# Editing an antibody against a DUF1508 protein

The target was a DUF1508 domain-containing protein from Hyphomicrobiales: MVSMIVFKPNPHALRVTPSAKEPGRFDWSIARDGVVVRQSVRSFGSEGASEADGDVAFREITARWQSAR

The starting binder was an antibody Fv, made of heavy and light variable domains: VH: EVQLVQSGAEVKKPGESLKISCKGSGYDVTDYWIGWVRQMPGKGLEWMGDILPLVSFTTYSEKFKVQVTISADKSISTAYLQWSSLKASDTAMYYCAREKRFRDSLGSYVLDYWGQGTLVTVSS VL: DIVMTQTPLSLSVTPGQPASISCRSSQSLLYIGDNNGLHWYLQKPGQSPQLLIYKASNRFSGVPDRFSGSGSGTDFTLKISRVEAEDVGVYYCSQGTEFPFTFGQGTKVEIK

Co-folded model of the target and the binder:
Amino acid sequence: MVSMIVFKPNPHALRVTPSAKEPGRFDWSIARDGVVVRQSVRSFGSEGASEADGDVAFREITARWQSAR
Amino acid sequence: EVQLVQSGAEVKKPGESLKISCKGSGYDVTDYWIGWVRQMPGKGLEWMGDILPLVSFTTYSEKFKVQVTISADKSISTAYLQWSSLKASDTAMYYCAREKRFRDSLGSYVLDYWGQGTLVTVSS
Amino acid sequence: DIVMTQTPLSLSVTPGQPASISCRSSQSLLYIGDNNGLHWYLQKPGQSPQLLIYKASNRFSGVPDRFSGSGSGTDFTLKISRVEAEDVGVYYCSQGTEFPFTFGQGTKVEIK
């Protein structure tokens, strides 16, 4: 018998924003349930480059969350 | 115009090695994951894994993790799928596809553009 | 792994008539921002799959408006308001929310 397993939705969100410290560049952050838990340690010259870097971190944090639940 | 062009069809014998390629153009290839999808004859689609060429970071489906190696050469905008020792059960069509996360899409990927496919036939 | 289940697996449609394909996921595909990580692809005979609908209801570039997607959570539907000869092929639903990404079994649509 397989019980109905209640899985939480993935609570993580990756956002790319203009860098406040370095105009014209982009930072990323990852929030969990709306609270930032990870952020970029450097800025990036394009939104795409920032998103790609953040995406690696997003996959790592999401995989750990997924296997722990 | 986004394009993914794959290497040509292969006819191989069990035990032989093989490396097939997927070259992207028309976009910044290093900014997108490239996924590999298997379609066995007469069957559906199976996601095998992907790679982000910028840093050569790979994700594997557990089913395929020990069967294939995914790699990339970002200097020529190319991703690879490789077997060290082919089996007859590896006979299939293999597609590469660009994986996109829309900026407003906070946790899902879609395969928006696909290569033409590489048919791999493995028989005695 | 998230199992994607399509019904029907085969569909024979008179030209000009509507078609509807159901997709059910073994767990919710709803994620933050009220987005559903459910996508639809069409593989025409002899061709690669092509994206039709992303995030349950958004048509991809170049997709005719006779295609529409709906649903949320675990139950999703692809509708073709008037089937044309060029719509023949196998339709797949897919989720890209959790690894590994997974596809439904496919629904073969034919003209009768």

The site centred on a target helix that mixed acidic Glu51, Asp53 and Asp55 with nonpolar Ala52 and Val56 and basic Arg59. The heavy chain's binding loops, or CDRs, covered this helix and reached a strand carrying target Leu14, while the light chain added contacts that included target Gln66 and Arg69. Numbering is sequential along each chain.

All structures and binding outcomes here were predicted by computer, and none was measured at the bench. Each step edited the best design so far, called the working design.

## Step 1: Heavy aspartate 50 to isoleucine and phenylalanine 57 to tyrosine

This pair of edits was predicted to bind more loosely than the starting design. Heavy Asp50 had formed a salt bridge with target Arg59, and heavy Phe57 had rested against target Val56 and Glu60. The variant could not be placed reliably. Losing the negative charge was a plausible cause, but neither edit was tried alone.

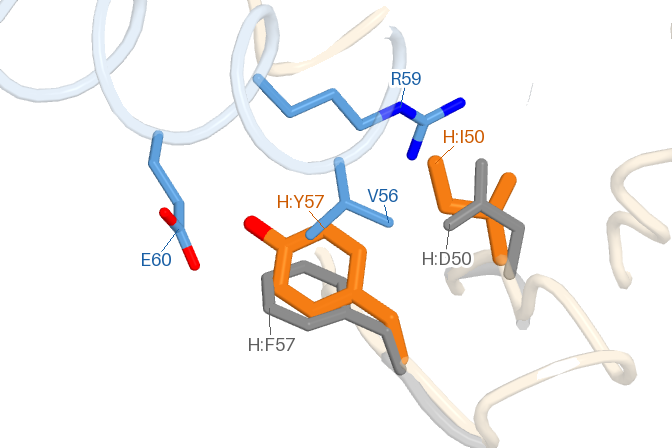
Heavy aspartate 50 to isoleucine and phenylalanine 57 to tyrosine, laid onto the earlier pose, with old side chains gray, new ones orange and target Val56, Arg59 and Glu60 blue. The close-ups each come from a single predicted structure, whose polar contacts are dashed; the description keeps to bonds found in a majority of the models.

## Step 2: Heavy tyrosine 109 to arginine

The heavy Arg109 variant was modelled as about as good a binder as the working design and was not kept. The tyrosine had packed against target Asp55 and Arg59, hydrogen bonding to both. Arginine made a salt bridge with Asp55 but brought positive charge close to Arg59, so attraction and repulsion may have cancelled.

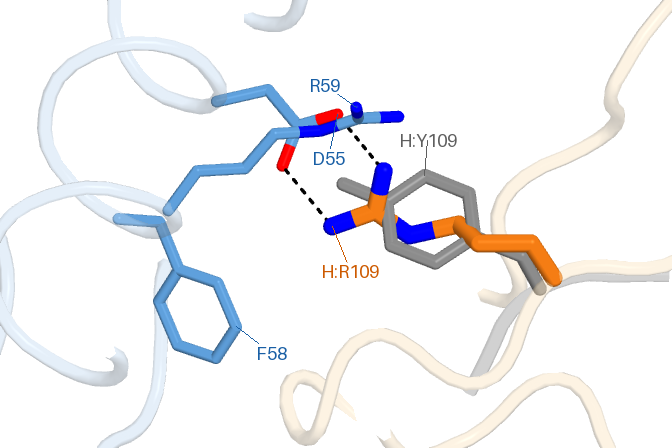
Heavy tyrosine 109 to arginine, with target Asp55, Phe58 and Arg59.

## Step 3: Heavy valine 55 to arginine

With arginine at heavy position 55, predicted binding improved, and the edit was carried forward. Valine had only grazed target Val56. Arginine lay against that residue and formed a salt bridge with target Asp53, suggesting that its long stem and charged tip suited this mixed patch. Elsewhere, heavy Asp31 gained a hydrogen bond to the backbone of target Ala49, while light Phe99 lost its backbone hydrogen bond to target Gln66.

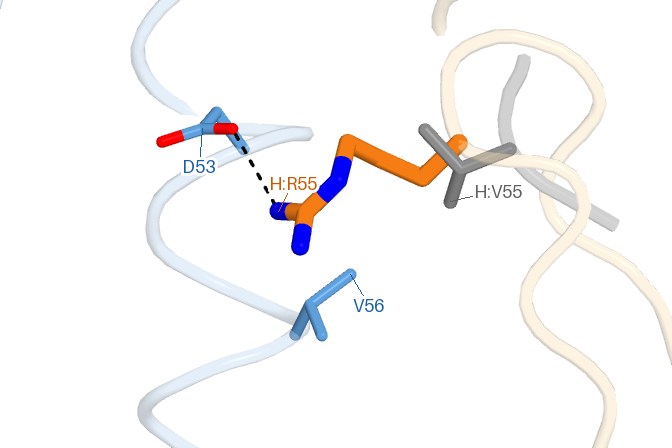
Heavy valine 55 to arginine, with target Asp53 and Val56.

## Step 4: Heavy arginine 101 to threonine

Next to the working design, the heavy Thr101 variant was predicted to bind far worse. From CDR-H3, the arginine had formed salt bridges with target Glu51 and Asp55 and leaned on Leu14 and Asp55. No dependable pose emerged for the variant, but a short, neutral threonine presumably could not serve both acids.

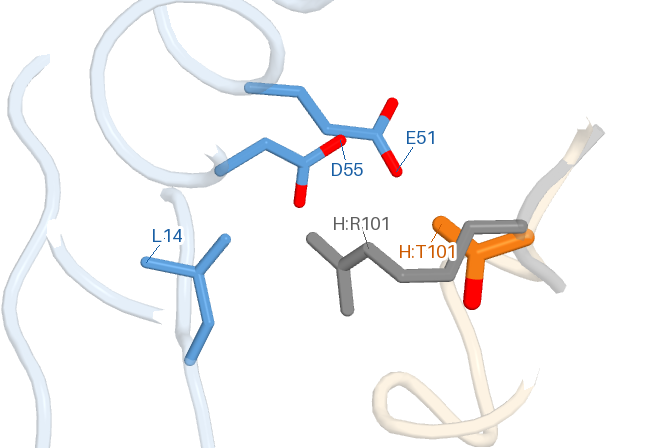
Heavy arginine 101 to threonine, with target Leu14, Glu51 and Asp55.

## Step 5: Heavy glutamate 99 to alanine

Alanine at heavy position 99 was practically indistinguishable from glutamate in predicted binding, so the working design stayed. The edit removed a salt bridge with target Arg59 and left no lasting contact in its place. Heavy Asp50 also paired with that arginine, which may have made the glutamate dispensable.

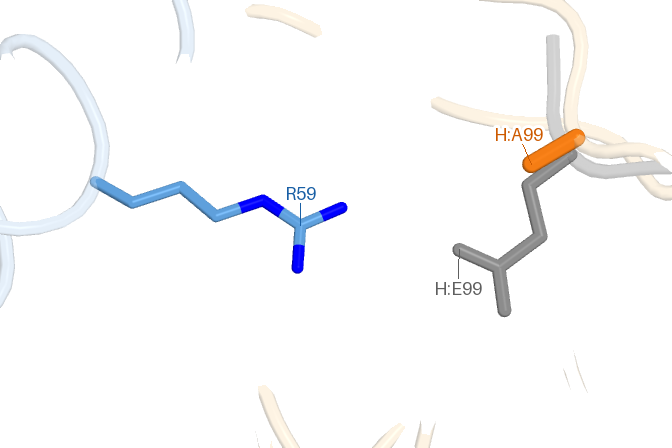
Heavy glutamate 99 to alanine, with target Arg59.

## Step 6: Heavy tryptophan 33 to glutamine

The heavy Gln33 variant was computed to be a far worse binder than the working design. In CDR-H1, tryptophan had hydrogen bonded to target Asp55 and pressed against Val56 and Arg59. Glutamine kept the hydrogen bond and the Arg59 contact but lost Val56, while heavy Arg101 gained packing against target Glu51. The broad aromatic ring therefore seemed to supply something that the hydrogen bond alone could not.

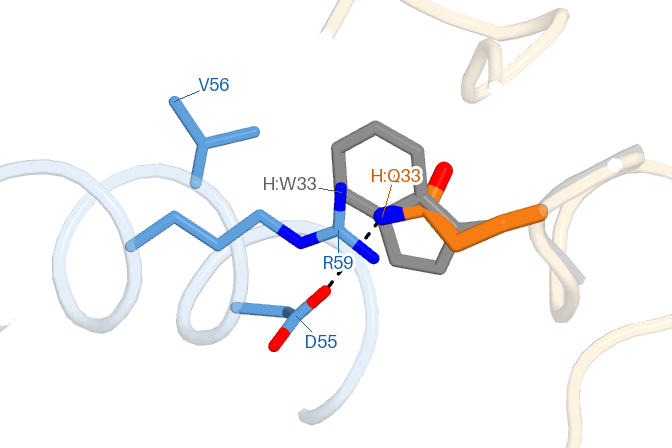
Heavy tryptophan 33 to glutamine, with target Asp55, Val56 and Arg59.

## Step 7: Heavy arginine 103 to leucine

When leucine replaced heavy Arg103, predicted binding worsened. A salt bridge with target Glu47 gave way to packing against target Glu51. A nonpolar side chain was probably a poorer match for this acidic stretch, where it offered no balancing charge.

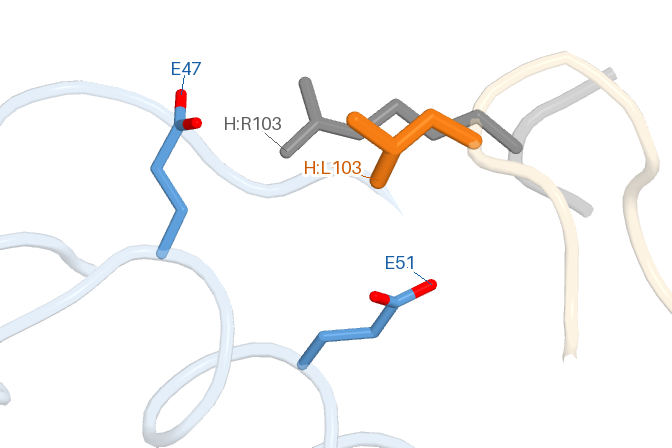
Heavy arginine 103 to leucine, with target Glu47 and Glu51.

## Step 8: Heavy arginine 101 to threonine and valine 110 to threonine

Compared with the working design, this double threonine variant was expected to bind far worse. Heavy Val110 had made no consistent target contact, whereas heavy Arg101 had bridged target Glu51 and Asp55. The variant's placement was uncertain. Since the edit at position 101 had been very costly alone, the result said little about position 110.

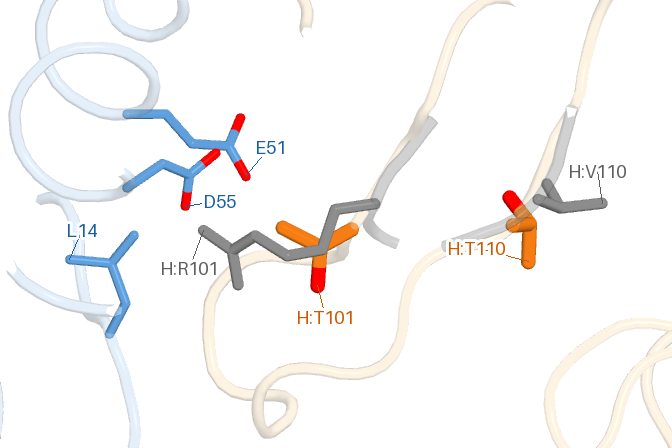
Heavy arginine 101 to threonine and valine 110 to threonine, with target Leu14, Glu51 and Asp55.

## Step 9: Heavy arginine 103 to serine and tyrosine 109 to phenylalanine

Together, these edits gave looser modelled binding than the working design. Serine gave up the salt bridge with target Glu47 and only brushed Glu51. Phenylalanine, lacking tyrosine's hydroxyl, still rested on target Asp55 but lost the hydrogen bonds and the contact with target Arg59.

Nearby, heavy Trp33 traded its hydrogen bond to target Asp55 for packing, heavy Arg101 did likewise with its salt bridge to target Glu51, and heavy Arg55 came off target Val56. A thinner polar network may explain the decline, though neither edit could be singled out.

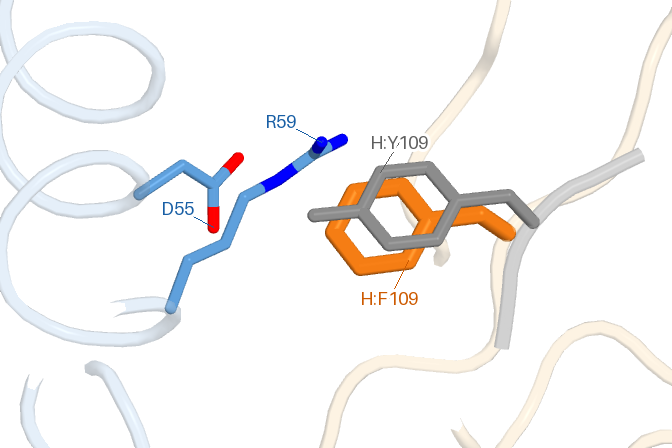
Heavy tyrosine 109 to phenylalanine, with target Asp55 and Arg59.

## Step 10: Heavy proline 53 to leucine and leucine 106 to serine

This variant was predicted to be a better binder than the working design, and both edits were kept. Heavy position 53 had no stable target contact before or after. Heavy Leu106 had packed against target Ala13 and Phe58, whereas serine merely skimmed His12 and Phe58. Heavy Phe57 also lost its contact with target Glu60.

These contacts did not explain the gain. Replacing proline can free a loop's backbone, and serine tolerates water better than leucine, so either edit might have contributed.

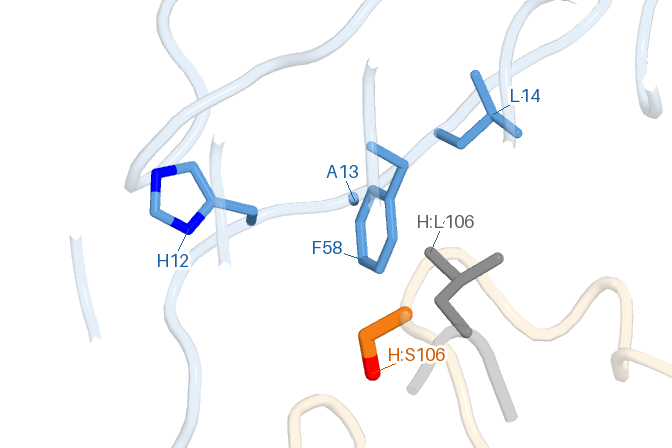
Heavy leucine 106 to serine, with target His12, Ala13, Leu14 and Phe58.

## Step 11: Heavy arginine 101 to threonine

With threonine at heavy position 101 of the updated working design, computed binding worsened. Threonine made only glancing contact with target Glu51 and Asp55, losing the salt bridges and the packing on Leu14. Heavy Ser106 gained a hydrogen bond to the backbone of target Leu14, and heavy Arg103 settled against target Glu47. These additions may have cushioned the loss, which was smaller than in step 4.

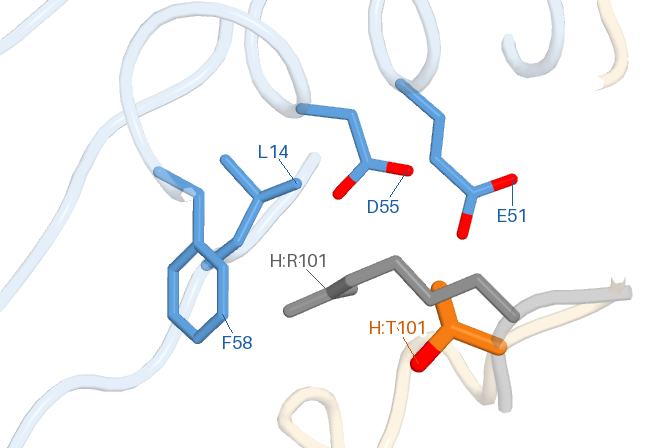
Heavy arginine 101 to threonine, with target Leu14, Glu51, Asp55 and Phe58.

## Step 12: Heavy leucine 52 to asparagine

Next to the working design, the heavy Asn52 variant was predicted to bind worse. Leucine had sat against target Ala52. Asparagine hydrogen bonded to that residue's backbone and touched target Val56. Heavy Trp33 also gained packing on target Asp55, as did heavy Leu54 on target Ala52 and Asp53. The added contacts did not account for the decline, but burying a polar amide may have cost more than its hydrogen bond returned.

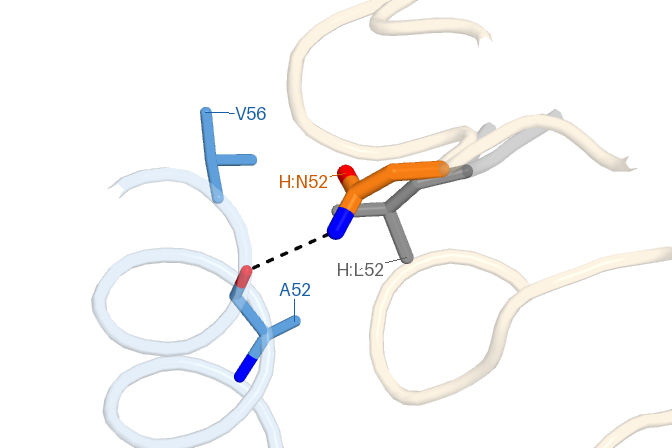
Heavy leucine 52 to asparagine, with target Ala52 and Val56.

## Step 13: Heavy phenylalanine 57 to alanine

Alanine at heavy position 57 gave tighter predicted binding and joined the working design. Like the ring it replaced, it packed against target Val56. Heavy Leu54 gained contact with target Asp53, while heavy Arg103 lost its salt bridge to target Glu47 and light Ile32 came off target Pro11. The smaller side chain may have let CDR-H2 seat more comfortably, though these mixed changes gave no clear explanation.

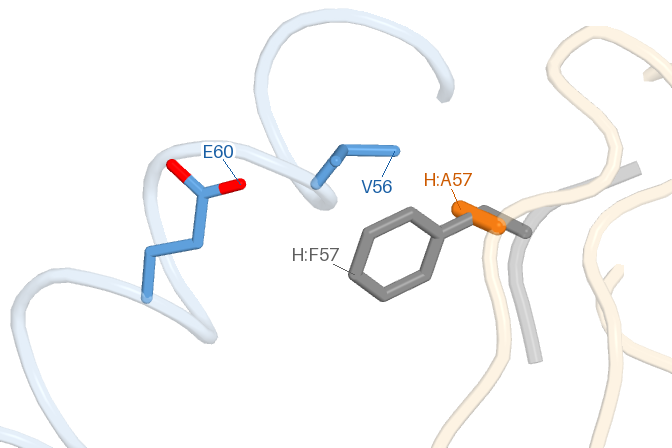
Heavy phenylalanine 57 to alanine, with target Val56 and Glu60.

## Step 14: Light leucine 30 to aspartate

The light Asp30 variant was modelled as roughly the working design's equal and was not adopted. Neither side chain at this CDR-L1 position held a contact with the target. Heavy Arg103 regained its salt bridge with target Glu47, suggesting that this pairing added little here.

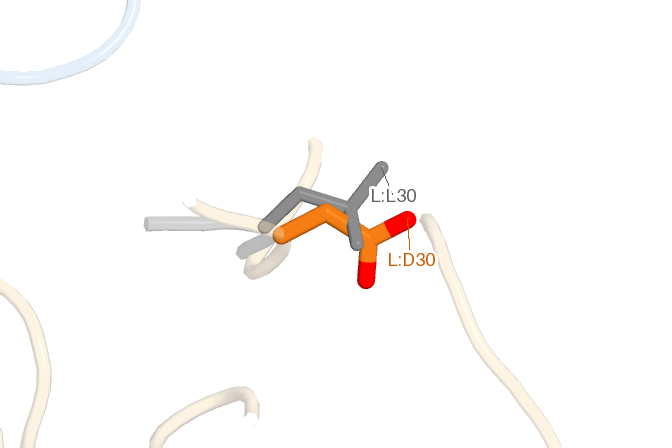
Light leucine 30 to aspartate, with no target residue close enough to be drawn.

## Step 15: Heavy aspartate 104 to isoleucine

When isoleucine replaced heavy Asp104, predicted binding held, and the working design stayed unchanged. Aspartate had made no persistent target contact, and isoleucine only just reached target Leu14, probably too lightly to matter.

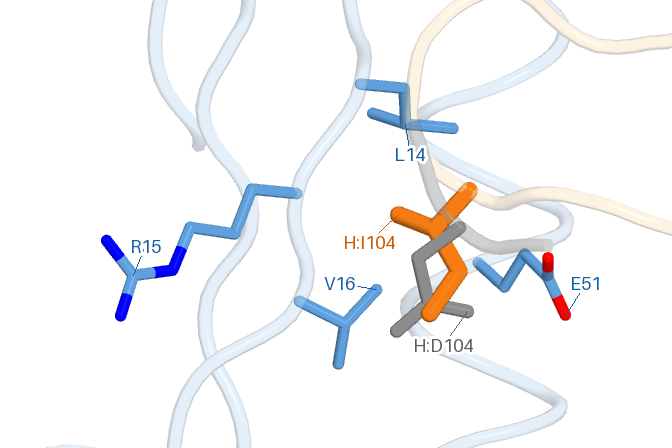
Heavy aspartate 104 to isoleucine, with target Leu14, Arg15, Val16 and Glu51.

## The final design

The best design overall came from step 13: VH: EVQLVQSGAEVKKPGESLKISCKGSGYDVTDYWIGWVRQMPGKGLEWMGDILLLRSATTYSEKFKVQVTISADKSISTAYLQWSSLKASDTAMYYCAREKRFRDSSGSYVLDYWGQGTLVTVSS VL: DIVMTQTPLSLSVTPGQPASISCRSSQSLLYIGDNNGLHWYLQKPGQSPQLLIYKASNRFSGVPDRFSGSGSGTDFTLKISRVEAEDVGVYYCSQGTEFPFTFGQGTKVEIK

It carried four heavy chain edits: proline 53 to leucine, valine 55 to arginine, phenylalanine 57 to alanine and leucine 106 to serine. It was predicted to bind far better than the start, with a confidently modelled interface.

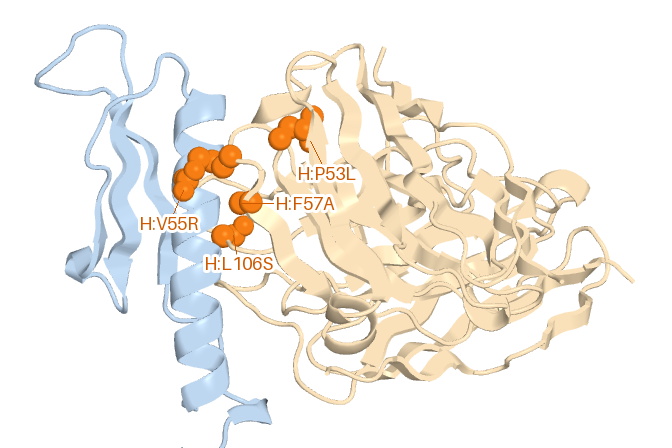
The final complex, with the target pale blue, the binder pale orange and side chains that differ from the start as orange spheres.

## What this target wants from a binder

The predictions favored long, positive side chains facing the helix's acids, with heavy Arg101 reaching target Glu51 and Asp55 and heavy Arg55 reaching target Asp53. They also preferred arginine to leucine at heavy position 103, although its salt bridge came and went. Around target Ala52 and Val56, they favored nonpolar packing from a large aromatic at heavy position 33, leucine at heavy 52 and a small alanine at heavy 57. Heavy Leu53 and Ser106 were favored as a pair.

Target Arg59 was held by heavy Asp50, Thr59, Glu99 and Tyr109, along with light Phe99, while light Glu98 paired with target Arg69. Heavy positions 99 and 109 each tolerated a single edit, but double edits that removed heavy Asp50 or the hydroxyl of heavy Tyr109 lowered predicted binding. Above all, the predictions argued against a short, neutral residue at heavy position 101, and against polar amides in place of heavy Trp33 or Leu52, even when those amides made hydrogen bonds.